Minibinder mutations against a Paenibacillus N-acetyltransferase domain protein

The target was an N-acetyltransferase domain-containing protein from Paenibacillus. Its binding site combined a helical surface, carrying both hydrophobic and charged side chains, with neighbouring strand residues and a proline-containing loop. All structures and binding effects described here were predicted by computer, and none was measured at the bench.

Target sequence: MQTALQYTIRLMTTEEEASSIRDFFLSRDSFDDQHYTPGEIEHFQYNPFVSLREPNYNFWYAVNEQNELIGACSVFENEQKTSGYNLDYIAVHKDYRKHGIASRLFDEMLDFVRLNGGRYVLAYTCDLPEYHSVQKLFIKRGFVGVGHVPDYYYIGEGRLTFLKRM

Starting binder, 69 residues: MSDKDIVKFVMKEAIHLNSLLKKDPKNKKAKKDLKAMLAILAEYEPFMTEYQKEGLQEIRDFYEEIMKQ

Computed backbone of the complex, before any changes:
């Protein structure tokens, strides 16, 4: 009988937690991208700390029994402050995938958006094959593709836009 | 801080505490803290959207249920 992975999901509330999420995002274990854009690097470095001072900008993270950070997800209200939300980032440590961690993080984020009166969630992902699992996660959660911008990140790396109305 | 900003901050905390209590309904500190957040939100209801009020009512209903235990 195979023992299931034990982990917990927490809301990030401290600068020490923010530092851990920053380090995870910047690590080689978080995303499957060999080259982050300059904008992504800036977001990974600062967004966890910025979110601590913003009421509708939240991070959640997953930790295993050894207190290792193995996943994180974040969401923020649109810049017009009209209760529309943007999925910021979601990543699961490469060695801990296929345990439902992304789904649980995603559901925690969706519950927050719903209970806080959010009207929709927009999510973006790359159109390359290694992002197909994230695209499937969105579709299973009722997101619908609403846009595609070829070459958005780099030549050959487009951006897909997904929308979930709440 | 505006009244709408106060609502957003307190709602964030209430939703977090609601999530904690769904996972551990016997958490005494979370029960106490959620009670305090709900009291603040009751004073600030005029500044909430109709969708936020629906979420608040769901949290209140859950809180009343766990307090019966």

The binder met the site with its first and third helices. Helix 1 ran from the target's loop at Pro55 and Asn56, past strand residues Asn58 and Leu11, to the helix bearing Glu108, Phe112, Leu115 and Asn116. Helix 3 lay against the target's Arg114, Leu115 and Gly117. Each mutant was made from the best design so far and compared with it.

Judged against the starting design, phenylalanine in place of the binder's Lys12 conferred diminished predicted binding. The lysine in helix 1 had rested against the target's Asn58 and formed a hydrogen bond with it, whereas the mutant could not be placed reliably on the target. A phenyl ring has no hydrogen-bond donor, which may explain why it was a poor substitute beside a polar amide.

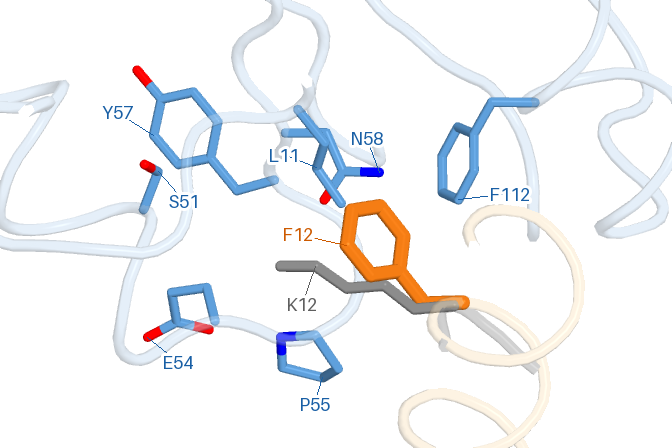
Phenylalanine in place of Lys12, overlaid on the earlier design's pose near target Leu11, Asn58 and Phe112, with the old side chain in gray, the new one in orange and target residues in blue. Only one of the repeated predictions is pictured each time, with dashes for its possible hydrogen bonds; the text goes by what most predictions agree on, which may be fewer bonds.

The mutant with isoleucine in place of Lys12 was also modelled to engage the target less strongly than the starting design did, and its binding position was uncertain. Isoleucine is smaller than phenylalanine but equally unable to replace the hydrogen bond to the target's Asn58. Together the two mutants suggested that this position needed a polar tip.

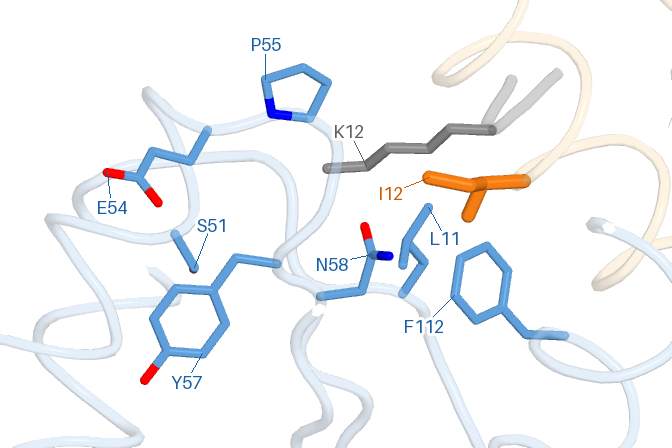
Isoleucine in place of Lys12, with target Leu11, Asn58 and Phe112.

Introducing leucine in place of Gly55, in the binder's helix 3, lowered its predicted affinity. The glycine had only grazed the target's Leu115. A leucine might have added hydrophobic contact there, but no dependable arrangement of the complex emerged, so there may have been too little room for it.

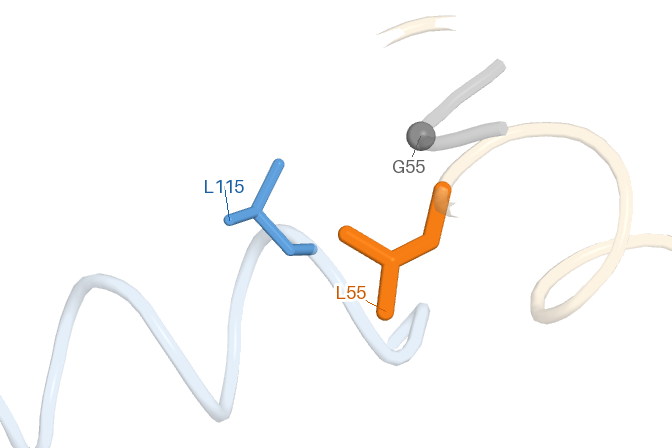
Leucine in place of Gly55, beside target Leu115.

Phenylalanine in place of the binder's Ile15 conferred weaker predicted binding than the starting design had. The isoleucine sat midway along helix 1, against the target's Phe112, Leu115 and Asn116, and the mutant had no well-defined placement. Both side chains are hydrophobic, so the difference probably lay in how a broad, rigid ring fitted the patch.

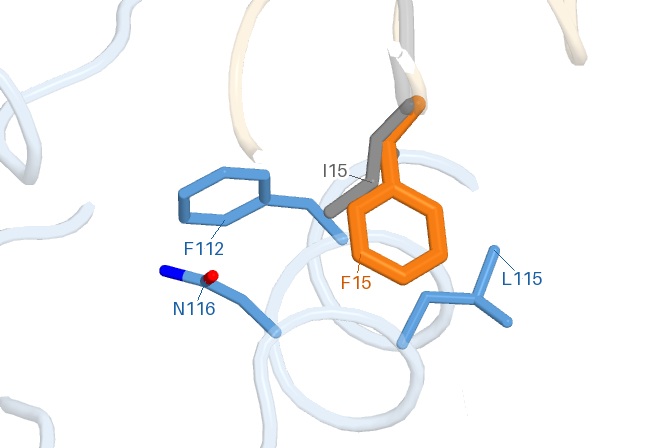
Phenylalanine in place of Ile15, overlaid on the earlier design's pose with target Phe112, Leu115 and Asn116.

With serine in place of Met11, the binder was expected to engage the target less strongly. The methionine in helix 1 had leaned on the target's Asn116, and the mutant's position could not be established. Serine is short and polar, and it may have removed support either at the interface or within the binder's own fold.

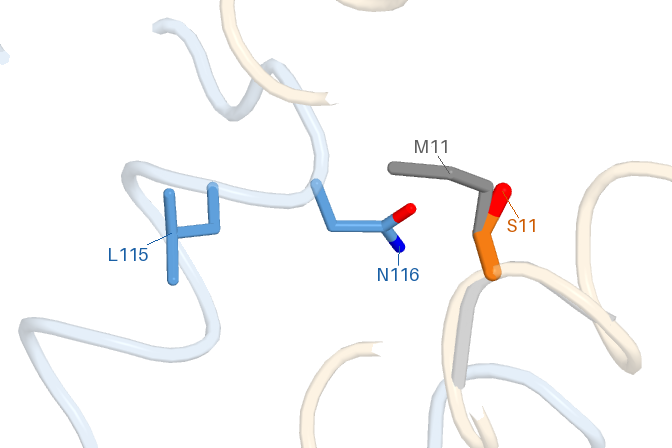
Serine in place of Met11, overlaid on the earlier design's pose near target Leu115 and Asn116.

Introducing methionine in place of the binder's Gly55 lowered the computed affinity. As with leucine, a faint contact with the target's Leu115 gave way to an uncertain complex. Methionine is unbranched and flexible, so its similar result suggested that bulk itself was the difficulty. The starting design remained the best so far.

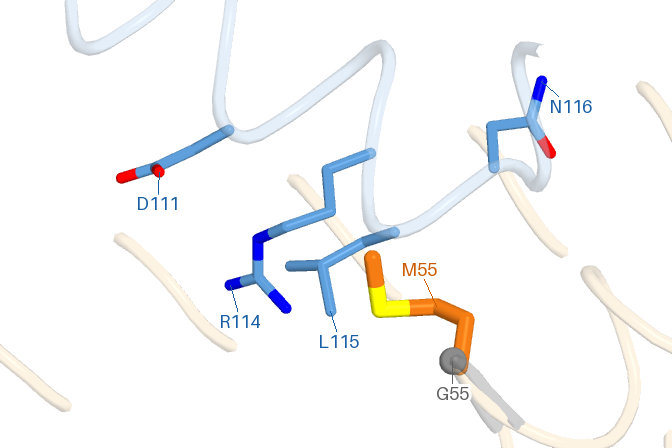
Methionine in place of Gly55, with target Asp111, Arg114, Leu115 and Asn116.

Judged against the starting design, asparagine in place of the binder's His16 conferred improved predicted binding. Both the old and new side chains lay against the target's Leu11, so the contacts did not explain the gain. The smaller amide may simply have fitted more easily beside that strand. This mutant became the best design so far.

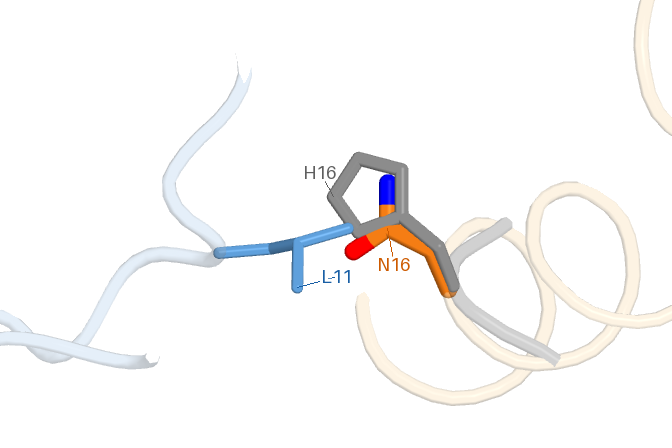
Asparagine in place of His16, beside target Leu11.

The mutant with arginine in place of Lys12 was predicted to engage the target more strongly than the best design so far did. By this stage the lysine touched the target's Leu11 as well as Asn58. Arginine kept those contacts and the hydrogen bond to Asn58, and also reached the target's Phe112, although the binder's Phe9 lost touch with the target's Glu54. Unlike phenylalanine and isoleucine, arginine preserves a long chain ending in a charged hydrogen-bond donor, and its flat guanidinium group probably offered more contact surface than lysine's amine. The mutation was carried forward.

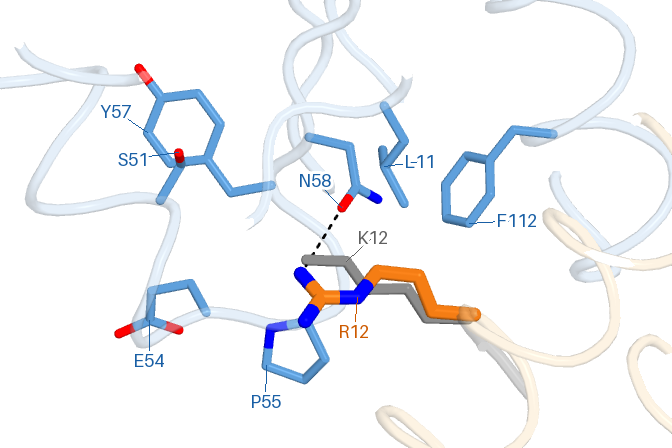
Arginine in place of Lys12, with target Leu11, Asn58 and Phe112.

Introducing tryptophan in place of the binder's Glu58 sharply lowered its predicted affinity. This helix 3 glutamate had formed a salt bridge with the target's Arg114 while lying against Leu115. The mutant yielded no trustworthy model of the complex. Tryptophan removed the negative charge and added a large ring, and either change could have been responsible.

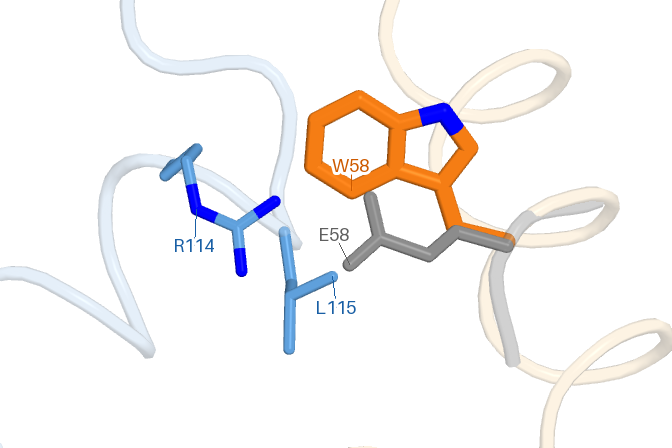
Tryptophan in place of Glu58, overlaid on the earlier design's pose with target Arg114 and Leu115.

Against the best design so far, asparagine in place of the binder's Ser19 conferred greatly diminished predicted binding. The serine in helix 1 had formed a hydrogen bond with the target's Glu108, and the mutant's placement was unreliable. Asparagine can also donate hydrogen bonds, so the site seemed to depend on the short reach or small size of serine.

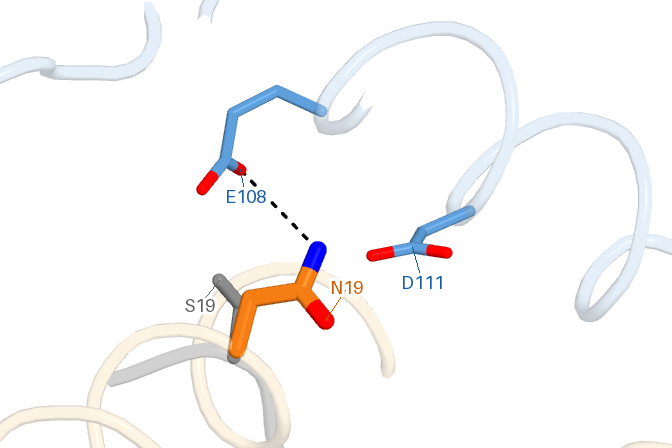
Asparagine in place of Ser19, near target Glu108 and Asp111.

The mutant with alanine in place of Lys8 was modelled to engage the target far more strongly than the best design so far did. In the starting design this helix 1 lysine had touched the target's Asn56 and formed a salt bridge with Glu77, but by now it retained only its contact with Pro55. Alanine kept that contact. The binder's Phe9 regained the target's Glu54, while its Arg12 lost the target's Phe112. A methyl group may have let the helix settle against the loop without having to accommodate a long, charged chain, and alanine also favors helix formation. The mutation was kept.

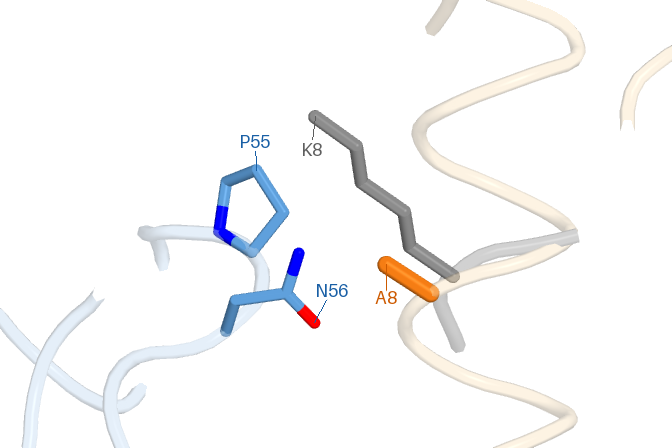
Alanine in place of Lys8, beside target Pro55 and Asn56.

Introducing arginine in place of Gln52, in the binder's helix 3, lowered the computed affinity by a wide margin. The glutamine had formed a hydrogen bond with the target's Asn116, and the mutant could not be positioned with any certainty. Glutamine's neutral amide can both donate and accept hydrogen bonds. Arginine is longer, charged and only a donor, which plausibly made it a poorer partner.

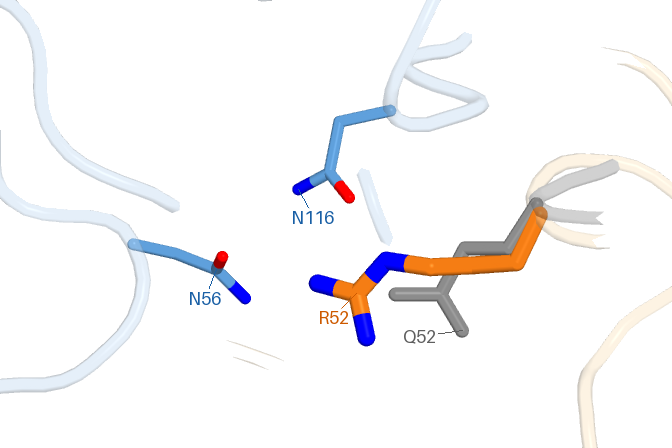
Arginine in place of Gln52, overlaid on the earlier design's pose near target Asn56 and Asn116.

Tyrosine in place of the binder's Asn18, together with glycine in place of its Tyr51, conferred improved predicted binding. In helix 1, the asparagine had scarcely reached the target's Leu115, whereas the new tyrosine rested against it. In helix 3, the old tyrosine had lain against the target's Gly117, and the glycine only brushed Gly117 and Leu115. The salt bridge from the binder's Lys23 to the target's Glu108 was lost. An aromatic ring suits a leucine surface, and removing the other ring may have eased the fit, but neither mutation was tested alone, so the gain could be assigned only to the pair. Both were carried forward.

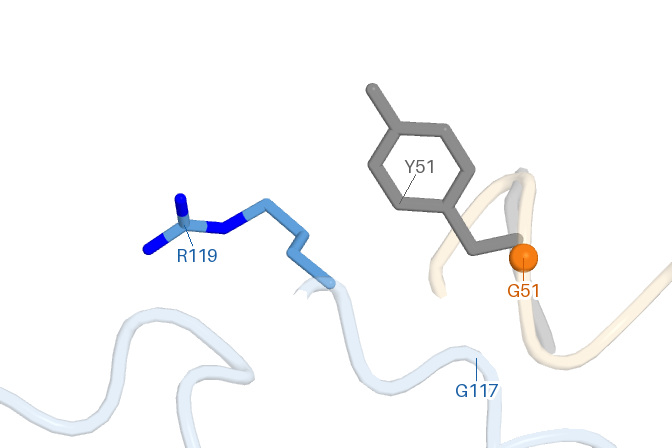
Glycine in place of Tyr51, near target Gly117 and Arg119.

Phenylalanine in place of Ile15, tried again in this newer binder, gave a mutant predicted to engage the target less strongly than the best design so far did. This time the contacts could be resolved. The ring kept the target's Phe112 and Leu115, lost Asn116, and reached Trp60, Glu108 and Asp111. Touching more of the target was therefore no advantage. The ring may have been too large for the space isoleucine filled, bringing a nonpolar surface up against acidic side chains.

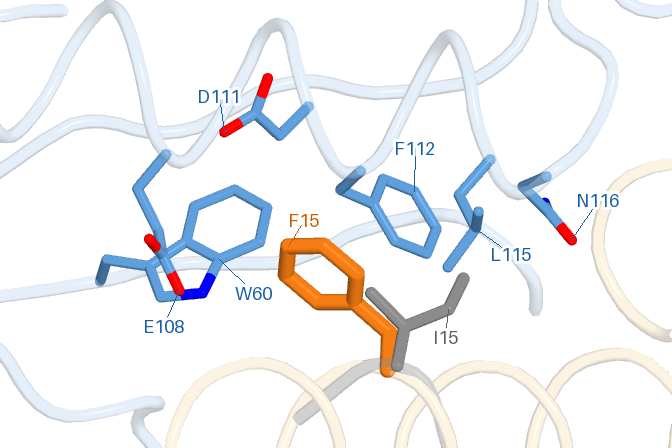
Phenylalanine in place of Ile15, with target Trp60, Glu108, Asp111, Phe112, Leu115 and Asn116.

Introducing leucine in place of the binder's Met11, along with tyrosine in place of its Gln52, greatly lowered the predicted affinity. The methionine had by now only grazed the target's Leu115 and Asn116, while the glutamine lay against Asn116 and formed a hydrogen bond with it. Neither replacement made a consistent contact. The binder shifted on the target, and its Asp5 and Ala8 left the target's Pro55. Loss of the glutamine's hydrogen bond would fit the earlier arginine result, but the effects of the two mutations could not be separated.

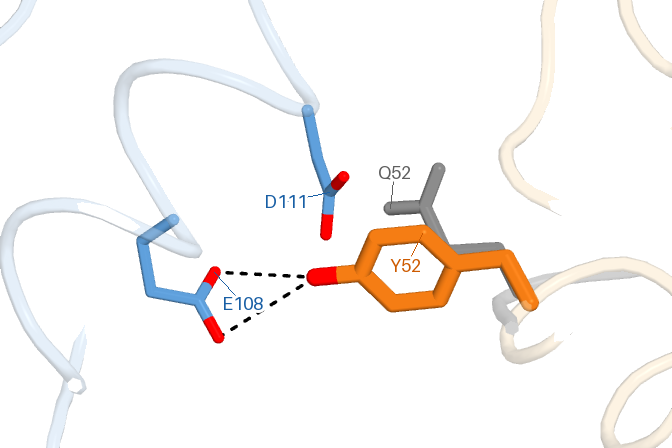
Tyrosine in place of Gln52, with the old binder overlaid on the new pose, near target Glu108 and Asp111.

Judged against the best design so far, glutamine in place of the binder's Ala8 conferred diminished predicted binding. It kept the contact with the target's Pro55 and added a hydrogen bond to Asn116. However, the binder's Phe9 lost the target's Glu54, and its Arg12 no longer lay as closely against the target's Asn58. The longer side chain seemed to gain its hydrogen bond at the expense of the neighbouring fit.

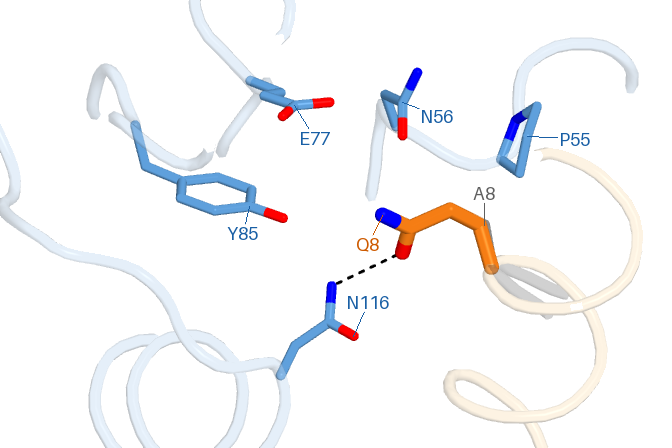
Glutamine in place of Ala8, with target Pro55, Asn56, Glu77, Tyr85 and Asn116.

The mutant with threonine in place of Ala8 was computed to engage the target less strongly than the best design so far did. Threonine still touched the target's Pro55, but the binder's Asp5 lost that proline, and its Phe9 lost both Pro55 and the target's Glu54. Threonine branches next to the backbone and is less suited to helices than alanine. Taken with lysine and glutamine, it suggested that even modest extra bulk here disturbed the fit against the loop.

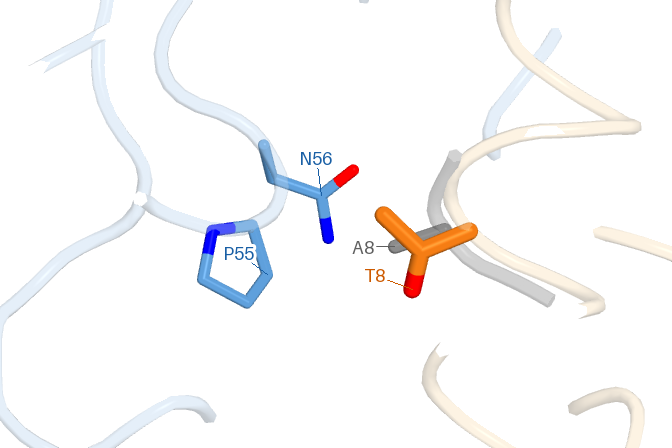
Threonine in place of Ala8, beside target Pro55 and Asn56.

The best design overall carried alanine in place of Lys8, arginine in place of Lys12, asparagine in place of His16, tyrosine in place of Asn18 and glycine in place of Tyr51. It was predicted to bind far better than the starting design, and its interface was modelled with confidence.

Final binder sequence: MSDKDIVAFVMREAINLYSLLKKDPKNKKAKKDLKAMLAILAEYEPFMTEGQKEGLQEIRDFYEEIMKQ

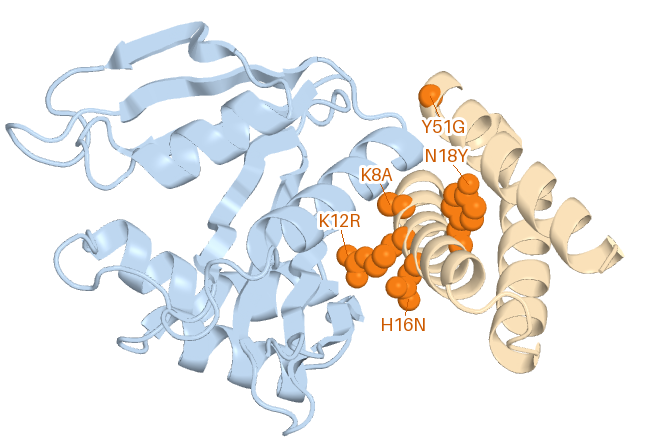
The whole final complex, with the target in pale blue, the binder in pale orange and the side chains that differ from the start as orange spheres.

For this target, the predictions favored a close fit of helix 1 against the Pro55 loop, with a small alanine at binder position 8 flanked by the binder's Asp5 and Phe9. Further along, they favored arginine at position 12 as a long hydrogen-bond donor to the target's Asn58, asparagine at 16 beside the target's Leu11, and a short serine at 19 for the target's Glu108. The patch around the target's Phe112 and Leu115 was best served by isoleucine at binder position 15, with tyrosine at 18 and glycine at 51 supported only as a pair. In helix 3, the favored residues were glutamine at 52 for the target's Asn116 and glutamate at 58 for its Arg114.

The predictions argued against larger side chains at binder positions 8, 15, 19 and 55, purely hydrophobic ones at 12, and serine in place of Met11. The largest predicted losses all involved replacing the binder's Ser19, Gln52 or Glu58, which made these polar contacts the ones most worth preserving.